# Shaping a nanobody against ribosomal protein bS6

The target was small ribosomal subunit protein bS6 from Bacillota: MKYEMLYLIDSSIAEDAREALIAKFEGLVASLGGKVLSTDKWGVKKLAYPIDYKSDAFYVLMTFEADGSSIKELDRVCGITDGVLRRMITKAN

The starting binder was a nanobody: QLQLVESGGGLVQAGGSMRLSCAASRNVFNLVVGWHRQAPGKQRELVAKILGWAAEYADSVKGRFTISRDNTKNTVYLQMNSLKVEDTAVYYCAAKRFSASEYYWGQGTQVTVSS

Here is the predicted structure of the unmutated complex.
Amino acid sequence: MKYEMLYLIDSSIAEDAREALIAKFEGLVASLGGKVLSTDKWGVKKLAYPIDYKSDAFYVLMTFEADGSSIKELDRVCGITDGVLRRMITKAN
Amino acid sequence: QLQLVESGGGLVQAGGSMRLSCAASRNVFNLVVGWHRQAPGKQRELVAKILGWAAEYADSVKGRFTISRDNTKNTVYLQMNSLKVEDTAVYYCAAKRFSASEYYWGQGTQVTVSS
């Protein structure tokens, strides 16, 4: 099943820490038996409203294949990861 | 599959305000949703879009237009204030998946700003 995860990284963390977060989630998909198809770094974008008192965030779109049973664990890990402000996982049509 | 229906257009005097609505056939929080416009003799241009938690605007409308979303009604709005004659156009609602290149388009609604 094909999925898209849009997630927001705190723009104030260093670039190498940001890259490590991105690599962590790609590795997590693989460890759950999935396959990363692409990771698109959309860069810093201004938020429509403040999140955790921040007015912008670094947007990343990861597109991947995974079993639906793996999505809950991916969402859980993303939700407890320092530096990740928000995440949303959606099935691709 | 996804259907988008615009409403709220019409005639308005310069300096006035108008709100456009885009009713979607399903929840669109997981899509890029935007307003585009096409004036006579010009190419269609992006006016505003929502993608997740961010909103982006064309420079020509910043400070005057506000895009918003009501997920309980599957509706995206464009509030247009301080309207100028140059804002006269057909306004289209458009949506796509984050990774897609192709948009689903509405039929458009005419906005005419008279001096």

The site lay mostly on the target's β-strands, where Leu6, Leu8, Trp42, Tyr59, Leu61 and Met88 offered a hydrophobic surface alongside charged Glu4 and Lys45. The nanobody engaged it with all three binding loops, CDR1, CDR2 and CDR3. Residues are numbered sequentially along each chain, without an antibody numbering scheme.

All structures and outcomes here were computed, and none was measured. Each step applied mutations to the binder that was then the running best.

## Step 1

The first mutations were p.Asn30Ala in CDR1, p.Leu51Ala in CDR2 and p.Phe98Tyr in CDR3. On the target, Asn30 had touched Thr90; Leu51 had contacted Trp42, Lys45 and, through its backbone, Tyr59; and Phe98 had rested against Leu6, Trp42, Leu61 and Met88.

Predicted affinity was higher, and this became the running best. Ala30 met target Leu61, while Ala51 kept only Trp42. Tyr98 lay against target Trp42 and Lys45, hydrogen-bonding to Lys45 and the Trp42 backbone. Elsewhere in the binder, Phe29 gained target Leu6, Glu56 lost its salt bridge to Lys45, and Ser99 lost its bonds to Glu4. The new hydroxyl may have helped, but this step could not apportion credit.

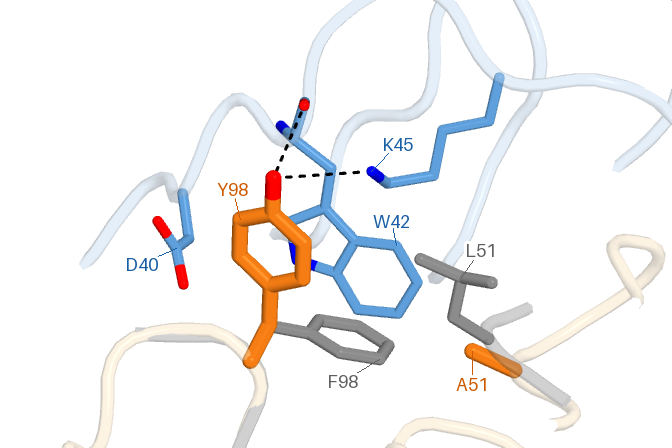
Mutations p.Phe98Tyr and p.Leu51Ala, with the old binder laid onto the new pose, old side chains gray, new ones orange, and target Asp40, Trp42 and Lys45 blue. Here and below, any dashes link polar atoms that lie close in one sampled model; the description keeps to bonds found in a majority of the models.

## Step 2

The reversion p.Ala51Leu replaced a CDR2 alanine that had touched target Trp42.

It scored below the running best and was dropped. Leu51 reached target Trp42 and Lys45, but binder Ala30 lost Leu61. The longer side chain probably disturbed the fit nearby, suggesting that trimming it had contributed in step 1.

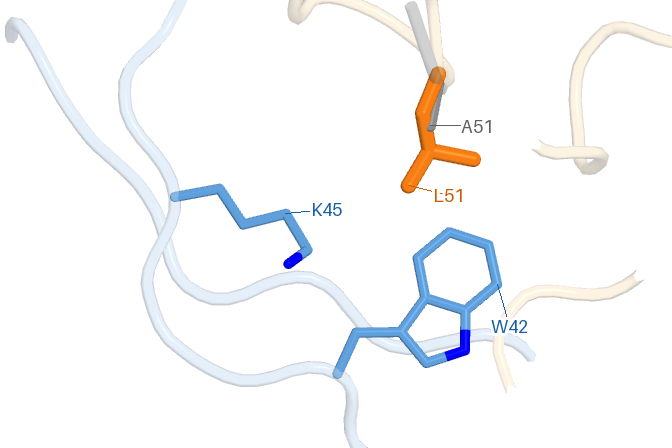
Mutation p.Ala51Leu beside target Trp42 and Lys45.

## Step 3

This step combined p.Phe29Trp, p.Ala54Arg and p.Arg97Thr, one per loop. Phe29 had touched target Leu6 and Met88, Ala54 had contacted Tyr59, and Arg97 had formed a salt bridge with Glu4.

Predicted affinity was far lower, so the running best stood. The variant could not be placed reliably, leaving no contacts to explain the loss. Crowding by two larger side chains was one possibility.

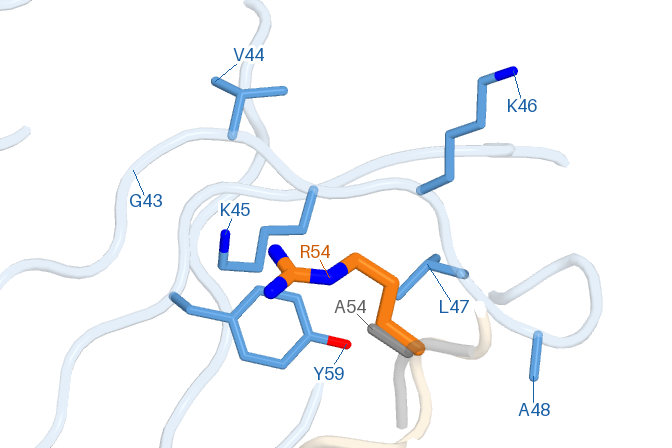
Mutation p.Ala54Arg laid onto the earlier pose, near target Lys45, Lys46 and Tyr59.

## Step 4

In CDR1, p.Phe29Met changed the partner of target Leu6 and Met88, while p.Trp53Gln and p.Ala55Gly altered CDR2. Trp53 had nestled among target Leu6, Leu8, Ile51, Tyr59, Arg86, Arg87 and Met88, its backbone hydrogen-bonded to Ala48 and Tyr59. Ala55 had only grazed target Lys46 and Ala48.

The set was predicted to impair binding greatly and was discarded. No dependable pose emerged. Glutamine was plausibly a poor substitute for a broad ring in largely hydrophobic surroundings.

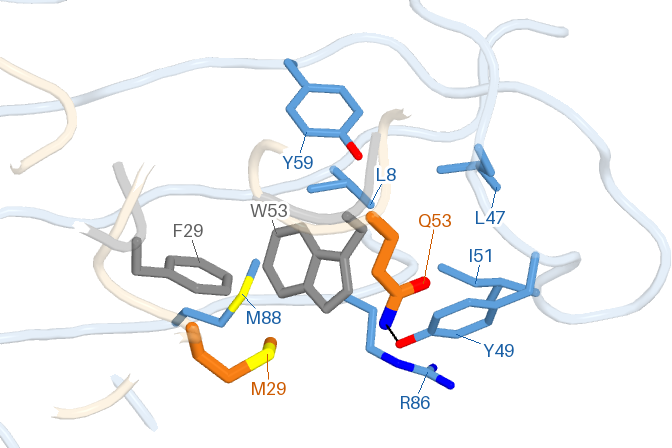
Mutations p.Trp53Gln and p.Phe29Met with target Leu8, Ile51, Tyr59 and Met88.

## Step 5

Next came p.Trp53Phe and p.Ala55Ile in CDR2, with p.Tyr98Trp in CDR3. Trp53 had filled the patch around target Leu8 and Met88, Ala55 had brushed Lys46 and Ala48, and Tyr98 had bonded to Trp42 and Lys45.

The variant scored far below the running best and was rejected. In a shifted pose, Phe53 kept the backbone bonds but lost target Leu6, Arg86 and Arg87. Ile55 made a backbone bond to target Lys46, and Trp98 spread over Glu4, Leu6, Trp42, Leu61, Met88 and Thr90. These gains may have failed to offset the smaller ring at 53, though no mutation was isolated.

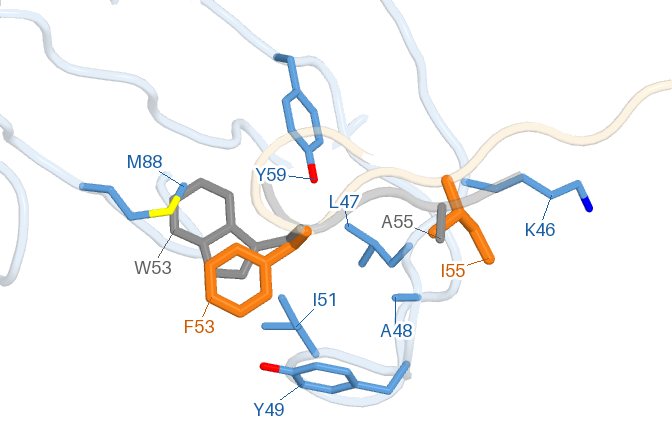
Mutations p.Trp53Phe and p.Ala55Ile near target Lys46, Ala48, Tyr49 and Met88.

## Step 6

Here p.Trp53Gln and p.Ala54Trp changed two CDR2 residues that had bonded to target Tyr59, and p.Arg97Asn changed the CDR3 partner of Glu4.

The design was predicted to bind far more weakly and was not kept. Its placement was uncertain, so the cause stayed open, but a tryptophan one position along apparently could not stand in for Trp53.

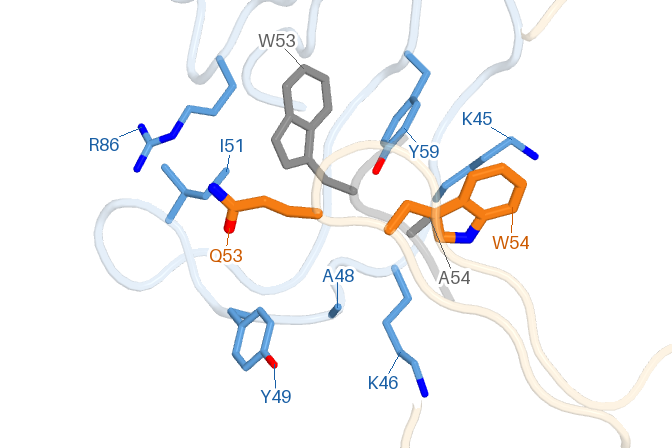
Mutations p.Trp53Gln and p.Ala54Trp beside target Lys45, Ala48 and Tyr59.

## Step 7

The CDR1 mutation p.Ala30Asn, at the contact with target Leu61, joined p.Trp53Phe and p.Ala55Ile, in the CDR2 stretch that had met Ala48.

Predicted affinity fell steeply, and the running best remained. No trustworthy complex was modelled. Suspicion fell on the CDR2 pair, which this variant shared with step 5.

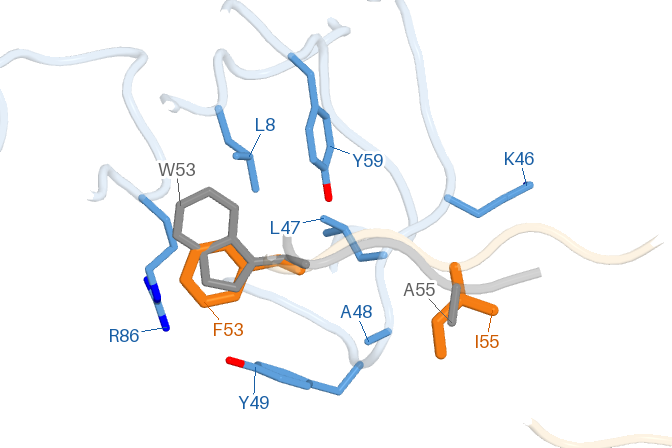
Mutations p.Trp53Phe and p.Ala55Ile with target Leu8, Ala48, Tyr59 and Arg86.

## Step 8

One aromatic residue in each loop changed through p.Phe29Asp, p.Trp53Arg and p.Tyr98Arg. Phe29 and Trp53 had shared target Leu6 and Met88, while Tyr98 had lain against Trp42 and Lys45.

This combination scored far below the running best and was set aside. It had no reliable pose. Burying charges against a hydrophobic surface is costly, which offered a likely explanation.

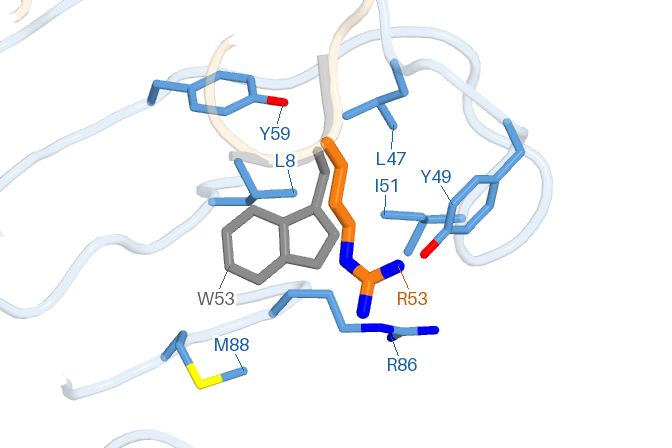
Mutation p.Trp53Arg laid onto the earlier pose, among target Leu8, Tyr59, Arg86 and Met88.

## Step 9

The mutations p.Ala30Leu, p.Gly52Ile and p.Arg97Tyr again spanned the three loops. Ala30 had touched target Leu61, Gly52 had skimmed Leu6 and Tyr59, and Arg97 had paired with Glu4.

Modelled binding was much weaker, leaving the running best in place. Contacts could not be assigned. Glycine permits tight turns and close approach, so isoleucine may have distorted the loop beside binder Trp53.

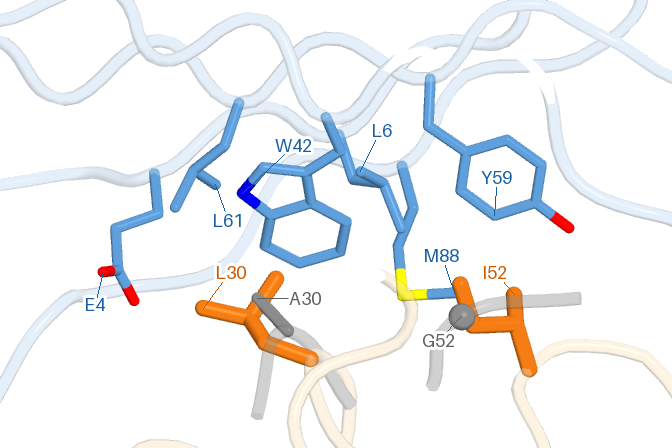
Mutations p.Ala30Leu and p.Gly52Ile near target Leu6, Tyr59 and Leu61.

## Step 10

This step introduced p.Phe29Ile in CDR1, p.Ala54His in CDR2 and p.Tyr98Asn in CDR3. On the target, Phe29 had contacted Leu6 and Met88, Ala54 had met Tyr59, and Tyr98 had engaged Trp42 and Lys45.

Predicted affinity was about unchanged, and the running best was retained. Ile29 kept only target Met88, and Asn98 only Trp42. His54 held on to target Tyr59, adding contact with Lys45 and a hydrogen bond to the Lys46 backbone. Gains there may have balanced losses at the other two positions.

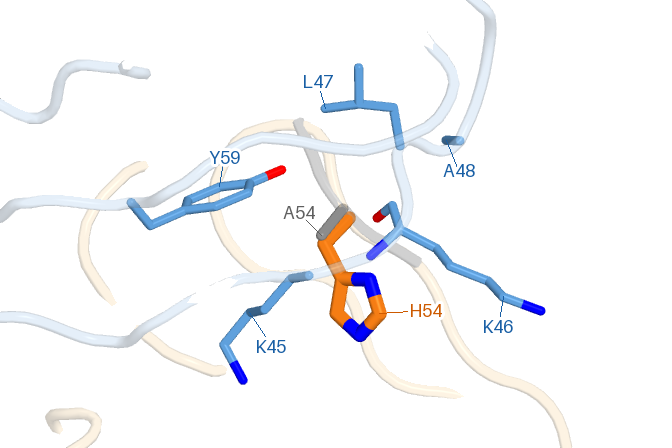
Mutation p.Ala54His beside target Lys45, Lys46 and Tyr59.

## Step 11

In CDR2, p.Ala51Lys accompanied the CDR3 mutations p.Tyr98Phe and p.Ser99Met. Ala51 had touched target Trp42, Tyr98 had hydrogen-bonded to Trp42 and Lys45, and Ser99 to Asp40.

Together they were predicted to impair binding severely, and none was kept. Without a credible pose, the reason was conjectural: two hydroxyls were gone, and a positive charge may have approached target Lys45.

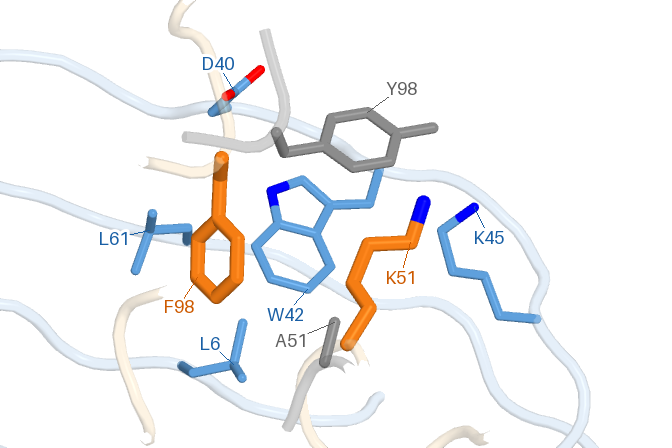
Mutations p.Tyr98Phe and p.Ala51Lys laid onto the earlier pose, near target Asp40, Trp42 and Lys45.

## Step 12

On its own, p.Ala30Asn restored the original CDR1 residue where alanine had touched target Leu61.

It scored about level with the running best, so alanine stayed. Asn30 kept that contact and hydrogen-bonded to target Glu4 and Thr90. Such bonds may merely repay the cost of displacing water. The result also strengthened the case against the CDR2 pair in step 7.

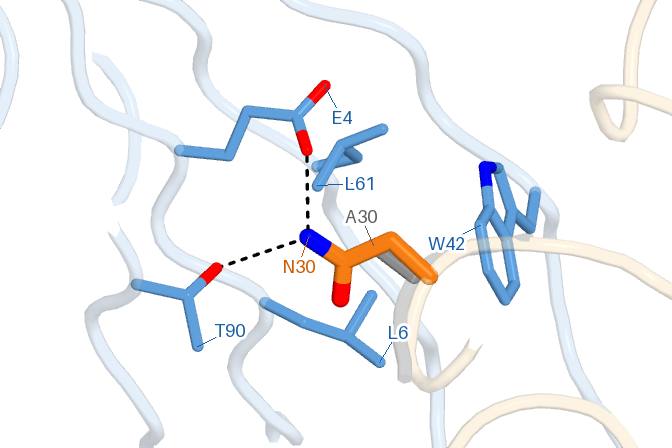
Mutation p.Ala30Asn with target Glu4, Leu61 and Thr90.

## Step 13

The CDR1 mutations p.Val28Thr and p.Val32Ile came with p.Tyr103Arg in CDR3. None of the old residues had touched the target consistently.

Predicted affinity was much lower, and the variant was dropped. It found no settled placement, and direct contacts did not explain why. One or more of these residues may have supported the shape of the loops.

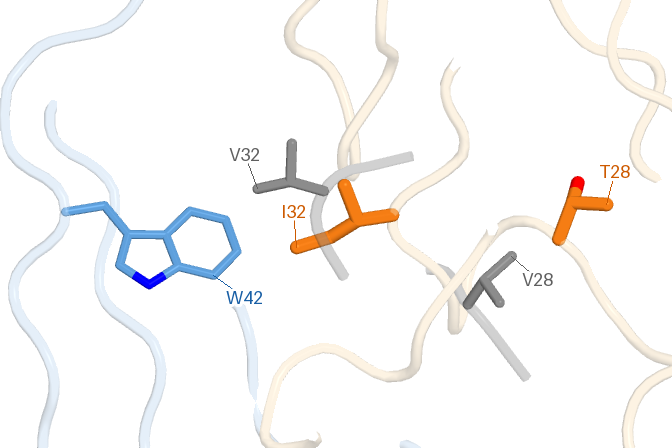
Mutations p.Val32Ile and p.Val28Thr, shown with target Trp42.

## Step 14

Two CDR2 mutations, p.Ala51Val and p.Ala54Gln, were combined with p.Arg97Met in CDR3. The old residues had contacted target Trp42, Tyr59 and Glu4, respectively.

The design was predicted to bind more tightly and became the running best. Val51 stayed on target Trp42, while Gln54 leaned on Lys45 and kept the backbone bond to Tyr59. Met97 scarcely reached target Glu4, and binder Tyr98 lost its bond to the Trp42 backbone. Better CDR2 packing may have outweighed these losses, although individual effects were unresolved.

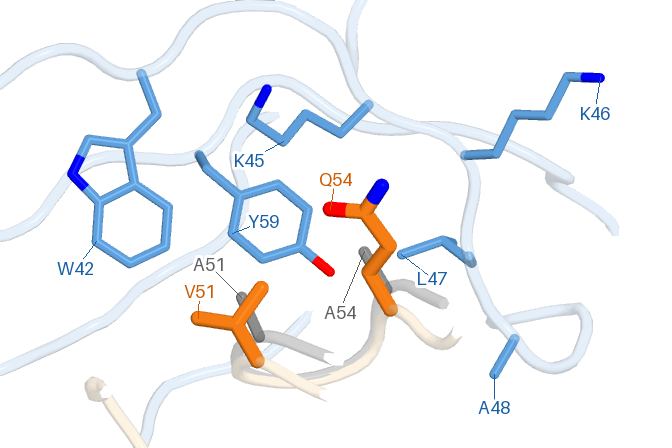
Mutations p.Ala54Gln and p.Ala51Val beside target Trp42, Lys45 and Tyr59.

## Step 15

This step made p.Arg26Glu and p.Phe29Leu in CDR1 and p.Trp53Tyr in CDR2. Arg26 had formed a salt bridge with target Glu4 and bonded to the Ala92 backbone. Phe29 and Trp53 had covered the patch around target Leu6 and Met88.

The variant scored far below the running best and was discarded. Its pose was unresolved. Repulsion between binder Glu26 and target Glu4, poorer hydrophobic coverage, or both could have been responsible.

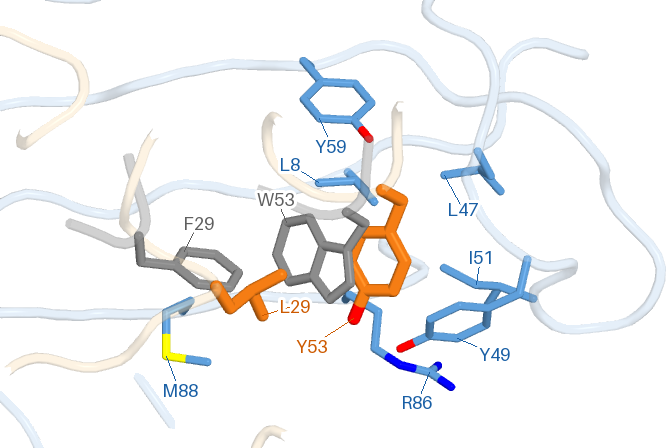
Mutations p.Trp53Tyr and p.Phe29Leu among target Leu8, Ile51, Tyr59 and Met88.

## Step 16

The single mutation p.Gln54Ser shortened a CDR2 residue that had rested on target Lys45 and bonded through its backbone to Tyr59.

Predicted affinity was far higher, making this the running best. Ser54 kept the backbone bond and added hydrogen bonds to target Tyr59 and the Lys46 backbone. Binder Ala30 gained target Leu6, while Tyr98 lost its hydrogen bond to Lys45. Serine probably suited this spot because its short side chain could bridge two polar partners with little bulk or loss of flexibility.

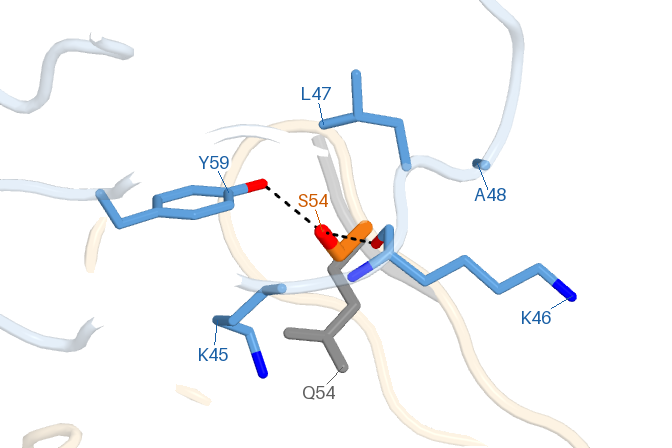
Mutation p.Gln54Ser with target Lys45, Lys46 and Tyr59.

## Step 17

In CDR3, p.Tyr98Leu replaced the ring that had lain against target Trp42 and Lys45.

The mutation was predicted to impair binding, so tyrosine stayed. Leu98 instead met target Leu6 and Leu61. In the binder, Ala30 gained target Thr90 and Ser99 bonded to Glu4, but Arg26 lost its Glu4 salt bridge, Asn27 lost Thr90 and Phe29 lost Leu6. Leucine seemingly drew CDR3 onto surface that CDR1 had been using.

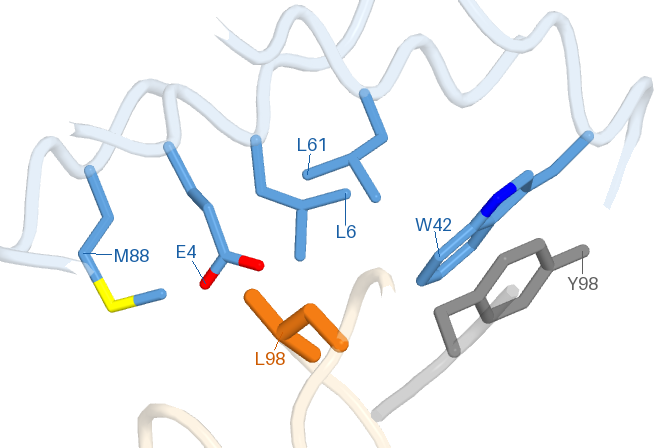
Mutation p.Tyr98Leu, with the old binder laid onto the new pose, near target Leu6, Trp42 and Leu61.

## Step 18

The CDR2 mutations p.Val51Asp and p.Trp53Tyr were joined by p.Tyr98Pro in CDR3. Val51 and Tyr98 had both touched target Trp42, and Trp53 had occupied the patch around Leu8 and Met88.

Binding was predicted to be far weaker, and the running best held. No convincing arrangement emerged. A buried charge, a smaller ring and a constrained backbone were all possible causes.

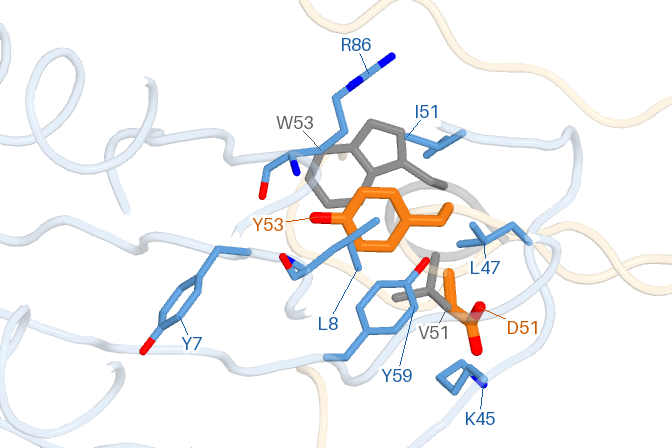
Mutations p.Trp53Tyr and p.Val51Asp laid onto the earlier pose, near target Leu8, Lys45 and Tyr59.

## The resulting design

The overall best came from step 16: QLQLVESGGGLVQAGGSMRLSCAASRNVFALVVGWHRQAPGKQRELVAKIVGWSAEYADSVKGRFTISRDNTKNTVYLQMNSLKVEDTAVYYCAAKMYSASEYYWGQGTQVTVSS

It carried p.Asn30Ala, p.Leu51Val, p.Ala54Ser, p.Arg97Met and p.Phe98Tyr relative to the start. Its predicted affinity was far higher, and its interface was modelled with confidence.

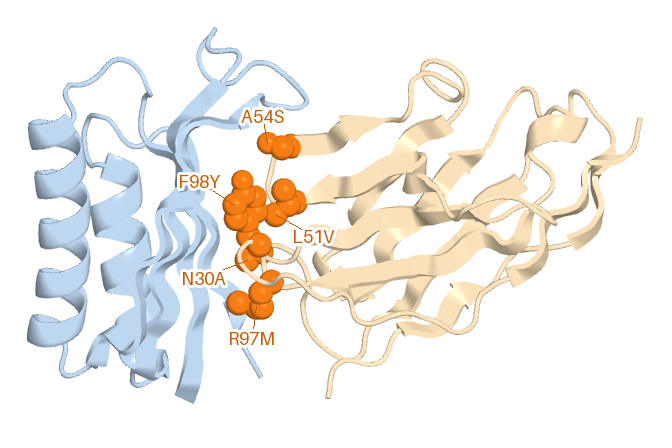
The final complex, with the target pale blue, the binder pale orange and side chains that differ from the start as orange spheres.

## What this target wanted from a binder

The predictions favored an interface centred on CDR2. Binder Trp53 covered the patch around target Leu6, Leu8 and Met88, with backbone bonds to Ala48 and Tyr59. Every variant replacing it scored far lower, even with another aromatic residue, though each carried other mutations. Beside it, the small hydroxyl-bearing Ser54 gave the clearest single gain. Binder position 51 suited a compact nonpolar residue, alanine or valine, against target Trp42.

Around that core, the favored design placed Phe29 and Ala30 on target Leu6, and Tyr98 on Trp42 and Lys45. Binder Arg26 paired with target Glu4, and Ser99 bonded to Asp40. There was some latitude: asparagine served about equally at 30, Ile29 and Asn98 were tolerated together with His54, and the Arg97 salt bridge was dispensable in one combination.

The predictions disfavored leucine at binder position 51 or 98, each tested alone. With less certainty, because mutations came in groups, they also argued against new charges facing the hydrophobic surface, bulk in place of binder Gly52, and assuming that loop residues without target contacts were free to change.